Client: The target is a PilZ domain-containing protein from Desulfuromonadia, possibly just one domain of it: MTTRVVRGQERKSRRLKARFGVEDLSRIAFLGNASVAGAWVITGQPERVGTLLRLCIYLPDGEEVLVRGRVQWAKKIPPNLIRLSKNAGMGIKFTRFESGLSLFSDYLATLRF

The starting minibinder is: NLEKKAAKILEKIYEATGDKYDRSAPGDMVALYVANENPDSKELQKLVEEYLDTFFKLEALAQ

Co-folded model of the target and the binder:
Amino acid sequence: MTTRVVRGQERKSRRLKARFGVEDLSRIAFLGNASVAGAWVITGQPERVGTLLRLCIYLPDGEEVLVRGRVQWAKKIPPNLIRLSKNAGMGIKFTRFESGLSLFSDYLATLRF
Amino acid sequence: NLEKKAAKILEKIYEATGDKYDRSAPGDMVALYVANENPDSKELQKLVEEYLDTFFKLEALAQ
């Protein structure tokens, strides 16, 4: 049944709005695949590998998750190639949840089966 | 309706950026780039926030 399964791009790829930065949360991004250990942060202007940053993740119900993480990989796609930008961004390994870990864990559990 | 709202906001974004951005690209990615490339523009930040709020509501309805 297509409505339960693969419309699964809807189930697997529900992106969340996020904000990030080194010292503030001024930069907007989307959150792609995620776990409690890390996430893909979709942005055309990723930080450099090794950068420690803060991330605020906005859950669908309006609750917020604040987490620190380190950039593990980065792929920058310039504005003139926006059509390719779905692969852009950075992989973040989370180092410390400042708040909202249980909220995030509960949300992630709703995405699995 | 939300589709018309989203389209109107995106058109304002294209106009406010001087048609710099590719109209054939996905609107959500355009909004993301616009916000991050124009951090000092209160106008563009507000337009992007409104667009993305509308866009994610449309995505939720499409489940």

Where does it sit?

Consultant: It lies across target strands bearing Ile28, Phe30 and Ile42, with the basic Arg15, Lys17 and Arg19 on one side and a loop carrying Pro79, Ile82 and Arg83 on the other. The binder touches these with its second and third helices and the loop before the second. Every structure and binding outcome here comes from a prediction model, not from measurement.

Client: What happens to affinity when Y21W+E37D is introduced?

Consultant: Predicted affinity falls. Trp21 rests on target Ile82 as Tyr21 does, but the shorter Asp37 gives up Glu37's contact with target Pro79 and only grazes Gln45. Either change could be responsible.

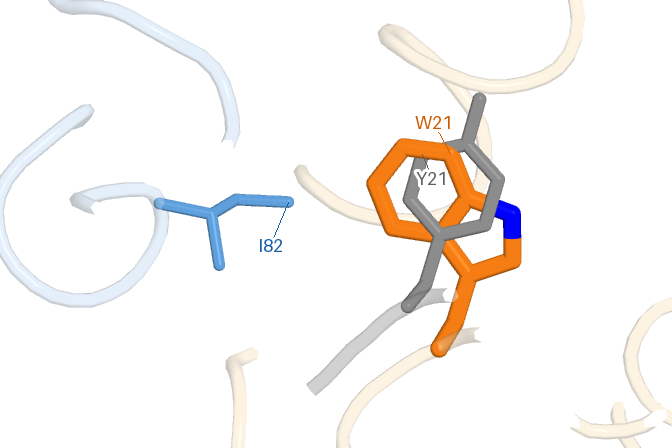
Y21W beside target Ile82, with the old side chain gray, the new one orange and target residues blue. Throughout, dashed lines are the polar contacts of just the one model drawn; the discussion ignores those that don't recur across predictions.

Client: Compared with the parent sequence, does Y21F+E37M improve binding?

Consultant: No, predicted binding declines sharply. The changes remove a hydroxyl near target Ile82 and a charge near Pro79, but the mutant cannot be placed reliably, so the cause is unclear.

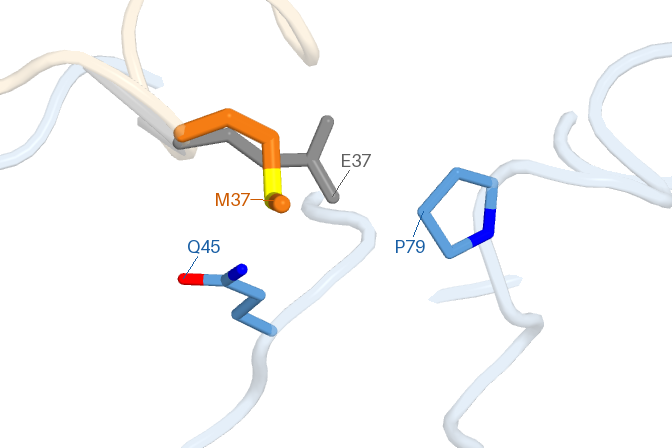
E37M laid onto the parent's pose, near target Gln45 and Pro79.

Client: Would F55Y+E59Y be worth keeping?

Consultant: Not especially; modelled binding barely changes. Tyr55 loses Phe55's faint touch on target Arg15, while Tyr59 trades a salt bridge with Arg15 for packing against Arg14. Gains and losses may cancel, and the parent sequence stays.

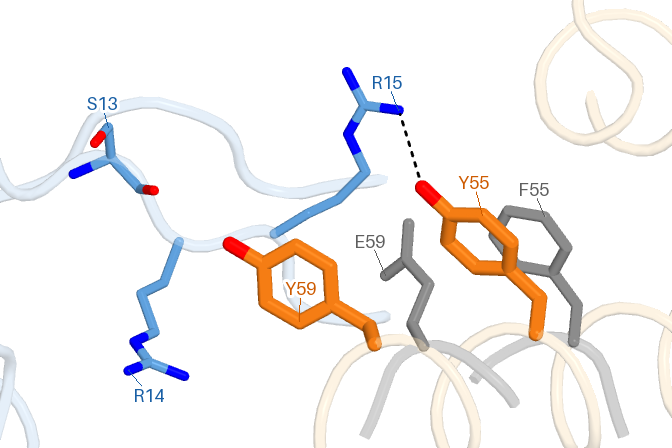
F55Y+E59Y with target Ser13, Arg14 and Arg15.

Client: What does A25F do to affinity?

Consultant: Expected affinity holds steady. The ring keeps alanine's contact with target Ile82 and adds Arg83, but binder Asp22 loses its salt bridge to that arginine. The extra bulk seems to bring no net benefit and is not adopted.

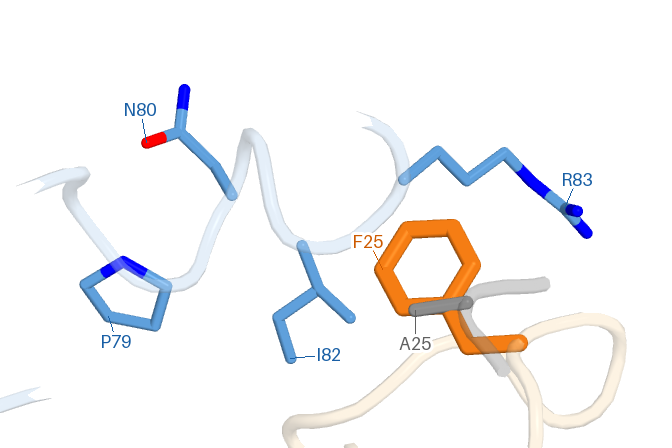
A25F beside target Pro79, Ile82 and Arg83.

Client: Does the Y21K+E49P mutant bind better?

Consultant: No, computed binding is far weaker, with no dependable pose. Proline removes Glu49's salt bridges to target Lys17 and Arg19 and may distort the third helix. Lys21 also replaces a ring on target Ile82 with a positive charge, so the blame cannot be assigned.

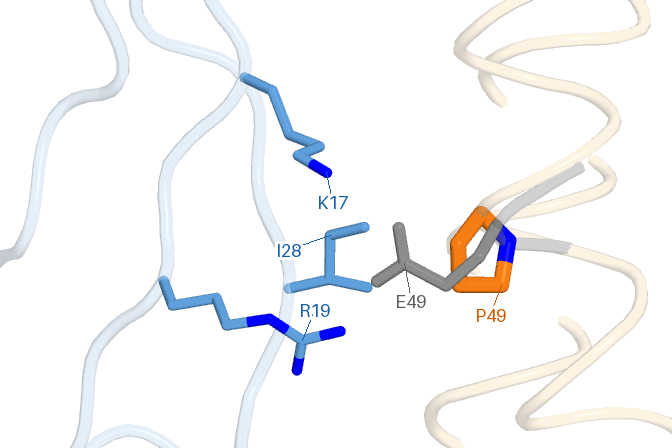
E49P laid onto the parent's pose, near target Lys17, Arg19 and Ile28.

Client: Is M29L worth adopting?

Consultant: No, predicted binding drops steeply, and the binder's placement becomes uncertain. Met29 reaches from its loop to target Phe30, Ile42 and Ser85. Leucine is also hydrophobic, but shorter and branched, which suggests this spot needs methionine's reach and flexibility.

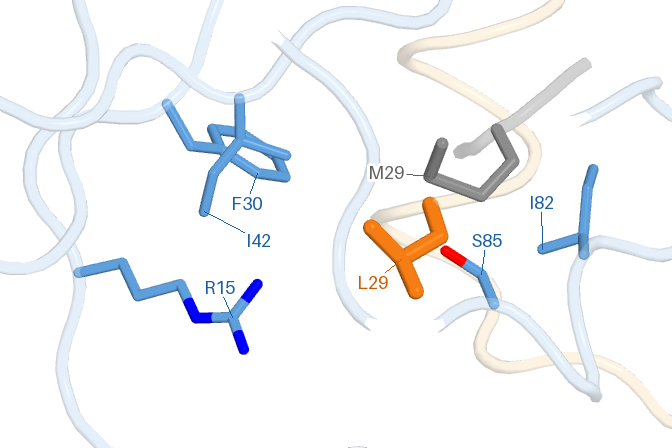
M29L among target Phe30, Ile42, Ile82 and Ser85.

Client: How does affinity respond to D28L+Q63Y?

Consultant: It is predicted to fall a long way, leaving no trustworthy pose. In the parent sequence, Asp28 pairs with target Arg15 and the terminal Gln63 hydrogen-bonds to Arg14. Losing the salt bridge is a plausible cause, though neither change appears alone.

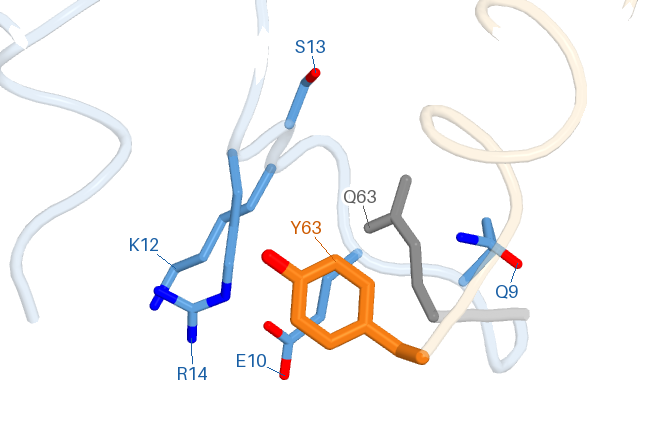
Q63Y near target Lys12, Ser13 and Arg14.

Client: Does F56L improve on the parent sequence?

Consultant: Yes, modelled binding improves greatly. Leu56, on the third helix, keeps the ring's contacts with target Arg15 and Phe30 and adds Lys17. Binder Glu49 and Leu52 also reach target Ile28, so the smaller side chain may let the helix settle better. This becomes the parent sequence.

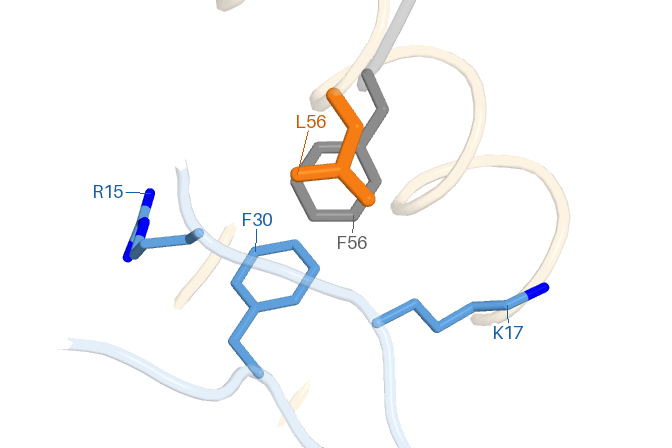
F56L against target Arg15, Lys17 and Phe30.

Client: Would you keep Y33R+L52M?

Consultant: No, expected binding declines heavily. Tyr33, on the second helix, touches target Gly44, Ile77, Pro79, Ile82 and Ser85 and hydrogen-bonds to the Ile77 backbone; arginine retains only Pro79. Met52 keeps leucine's contacts and adds target Lys17, making position 33 the likelier culprit.

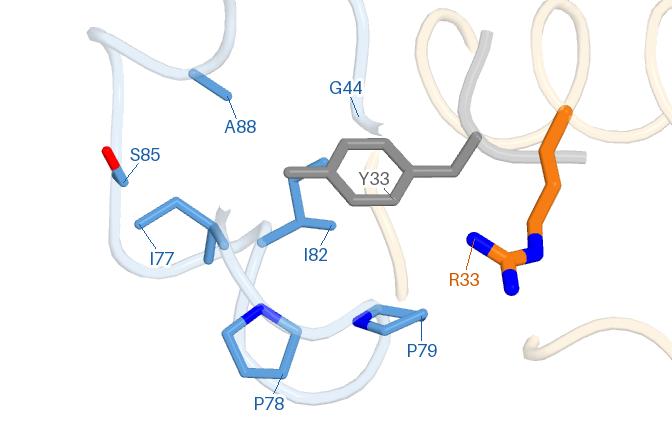
Y33R among target Gly44, Ile77, Pro79 and Ile82.

Client: What happens to affinity with L56A?

Consultant: Computed affinity falls sharply. Alanine hardly reaches target Arg15 and Phe30, and loses Lys17. With phenylalanine also behind leucine, this position appears to suit a medium-sized hydrophobic side chain.

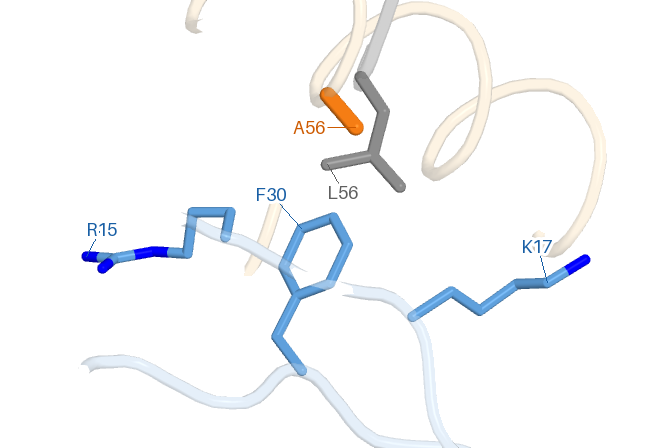
L56A facing target Arg15, Lys17 and Phe30.

Client: Is binding any better with Y21E?

Consultant: No, it is predicted to decline. Tyr21 leans on target Ile82, whereas glutamate finds no lasting partner, and binder Val30 loses Ile82 too. A carboxylate is probably a poor cover for that hydrophobic side chain.

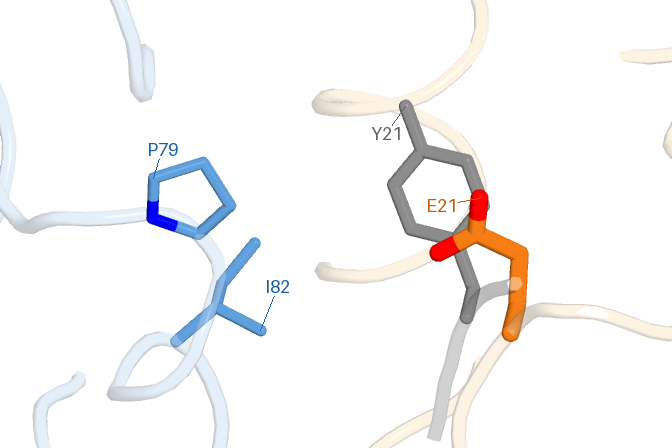
Y21E near target Pro79 and Ile82.

Client: Should Y33L be adopted?

Consultant: No, modelled binding is much weaker. Of tyrosine's target partners, leucine retains only Ile82, and it cannot make the hydrogen bond to the Ile77 backbone. Hydrophobicity alone seems insufficient here.

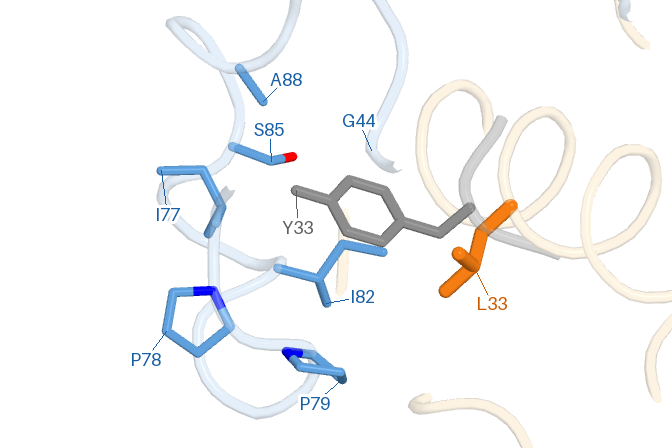
Y33L among target Gly44, Ile77, Pro79 and Ile82.

Client: How does N36I+V48L affect affinity?

Consultant: Expected affinity drops markedly, and no convincing pose emerges. In the parent sequence, Asn36 hydrogen-bonds to target Thr43 and lies against Gln45, while Val48 only brushes Ile28. Losing the amide may matter most, but leucine's added bulk could also contribute.

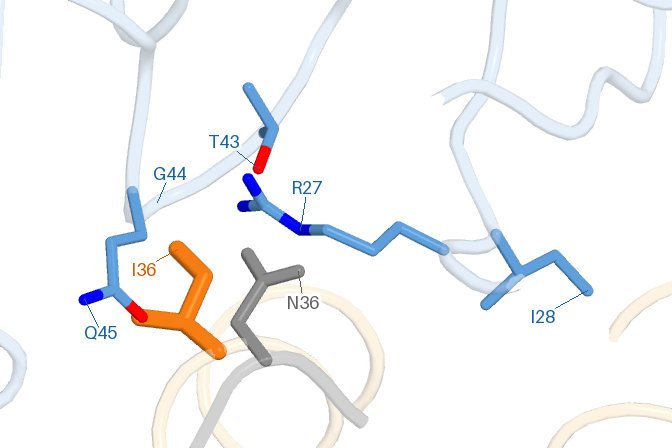
N36I laid onto the parent's pose, near target Ile28, Thr43 and Gln45.

Client: Does E49M+L52Y bind better than the parent sequence?

Consultant: No, predicted binding is far worse, and the pose is unresolved. Methionine cannot replace Glu49's salt bridges with target Lys17 and Arg19, and tyrosine may crowd the space Leu52 fills against Ile28 and Phe30. The two effects cannot be separated.

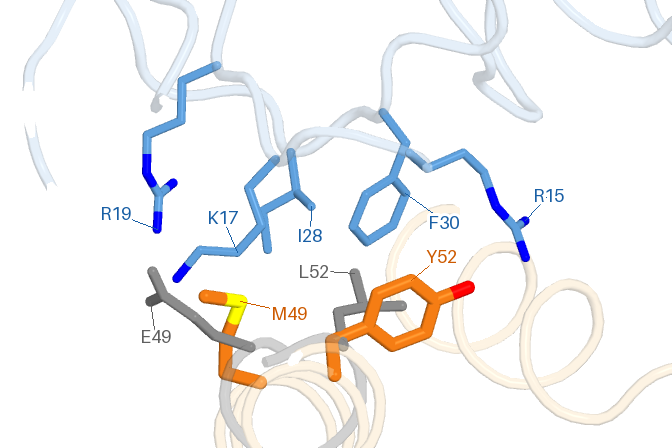
E49M+L52Y with target Lys17, Arg19, Ile28 and Phe30.

Client: Is L32M+L52M worth keeping?

Consultant: Yes, computed binding improves with it. Met32 holds leucine's contacts with target Ala29, Phe30 and Ile42, while Met52 adds Lys17 and Ala29 to Ile28 and Phe30. Flexible chains may follow the strand surface more closely, even though binder Glu59 loses its salt bridge. The credit belongs to the pair, and both join the parent sequence.

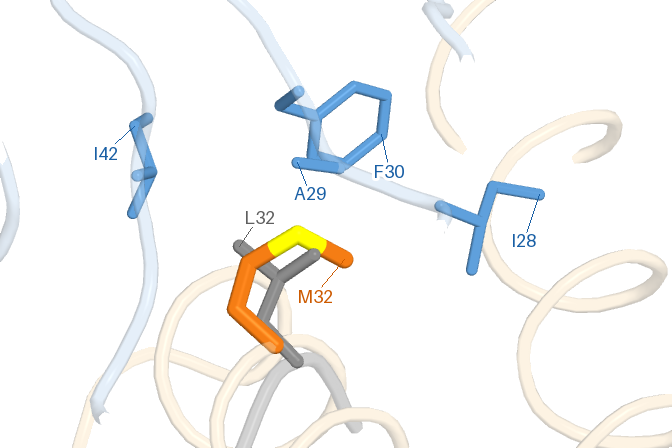
L32M against target Ile28, Ala29, Phe30 and Ile42.

Client: What becomes of affinity with S24E+A25F?

Consultant: It is predicted to fall. Glu24 only skims target Arg83, as serine does, and Phe25 touches Ile82 and Arg83, as alanine now does. Binder Val30 loses target Ile82, but the contacts offer no clear explanation.

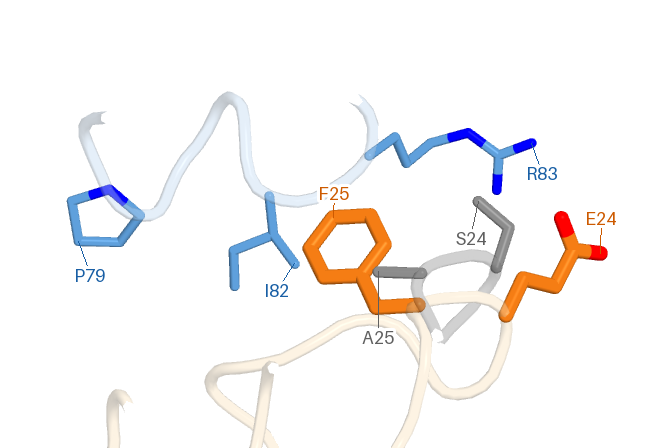
S24E+A25F beside target Pro79, Ile82 and Arg83.

Client: Has binding improved in the D28Y+M52F mutant?

Consultant: No, modelled binding declines severely, without a credible pose. Asp28's salt bridge to target Arg15 is removed, and a rigid ring replaces Met52 against Ile28 and Phe30. Either could hurt, and both echo earlier mutants that fared poorly.

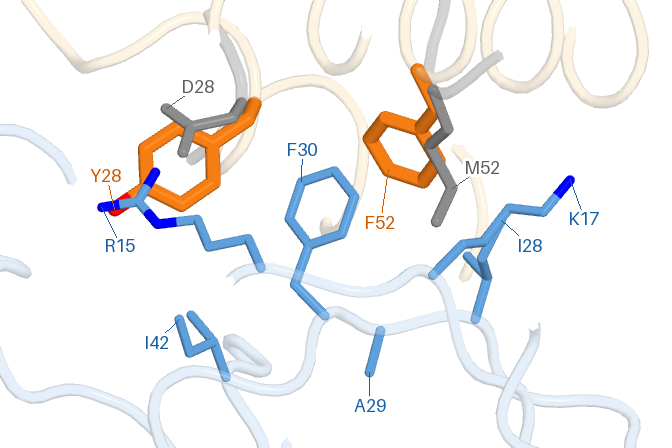
D28Y+M52F with target Arg15, Lys17, Ile28 and Phe30.

Client: Would Y33D be a change to keep?

Consultant: No, expected binding is far lower. Aspartate scarcely reaches target Pro79, giving up tyrosine's broad packing and its hydrogen bond to the Ile77 backbone. Binder Asn36 also loses its bond to target Thr43, and little appears to compensate.

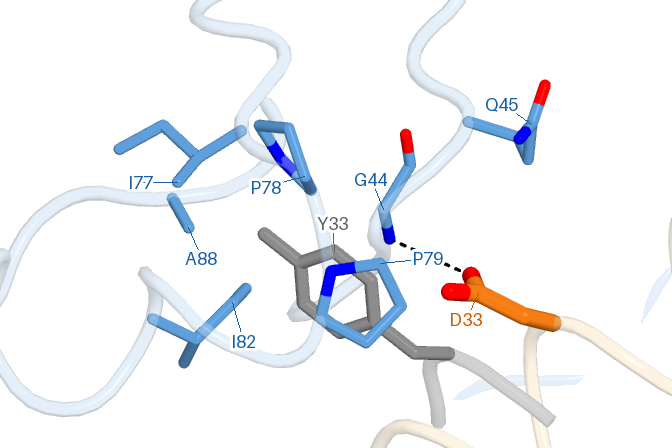
Y33D near target Gly44, Ile77, Pro79 and Ile82.

Client: What happens to affinity when R23L+Y33D is introduced?

Consultant: Predicted affinity rises, and both changes are kept. In place of tyrosine's contacts, Asp33 now hydrogen-bonds to target Thr43 and the Gly44 backbone, while binder Met29 gains target Thr43, Ile82 and Ala88. R23L is the only difference from the previous mutant, yet neither Arg23 nor Leu23 steadily touches the target. It may act indirectly by reshaping the binder's loop, although the contacts don't establish that, and its effect alone is unknown.

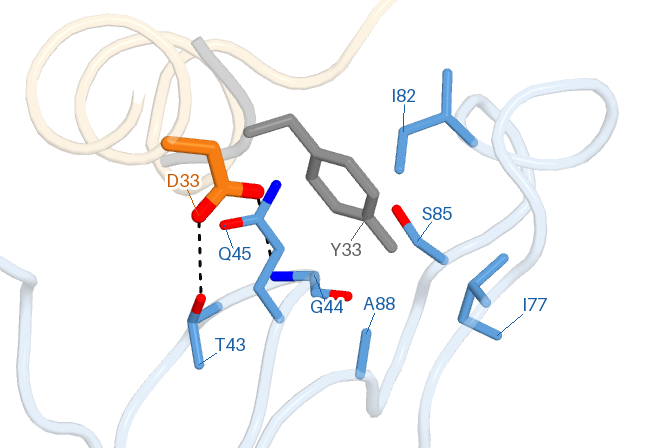
Y33D among target Thr43, Gly44, Ile82 and Ala88.

Client: Which design comes out best overall?

Consultant: That last mutant, which carries R23L+L32M+Y33D+L52M+F56L. Its interface is modelled with confidence, and it is predicted to bind far better than the starting design.

Its sequence is: NLEKKAAKILEKIYEATGDKYDLSAPGDMVAMDVANENPDSKELQKLVEEYMDTFLKLEALAQ

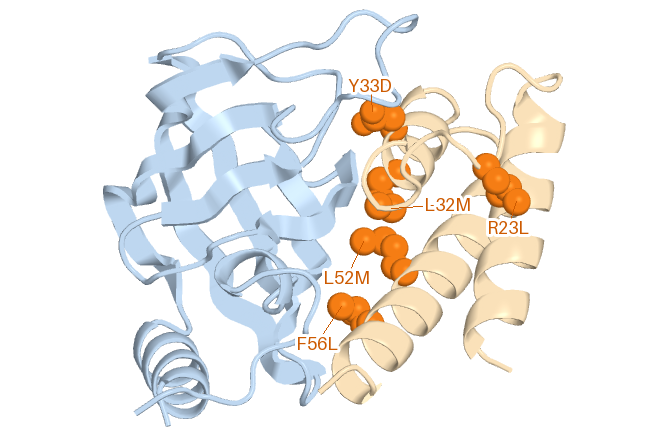
The final complex, with the target pale blue, the binder pale orange and side chains that differ from the start as orange spheres.

Client: So what does this target want from a binder?

Consultant: The predictions favor flexible, non-aromatic hydrophobic side chains over target Ile28, Phe30 and Ile42. That means methionine at binder position 29, methionines at 32 and 52 (supported as a pair), and leucine at 56, which gives the clearest gain from a single change.

Around that core, they favor acids facing the target's basic residues: binder Asp28 with Arg15, and Glu49 with Lys17 and Arg19. Mutants losing either acid, or the polar Asn36, fare badly, though each also carries a second change. Binder Glu59's salt bridge looks dispensable.

Binder position 33 depends on context, suiting either a tyrosine that packs against the target's Ile77 to Ser85 loop or, with Leu23, an aspartate that bonds to target Thr43 and Gly44. The predictions argue against leucine or an unaccompanied aspartate there, leucine at 29, alanine at 56, glutamate at 21 and, less certainly, aromatic rings at 52.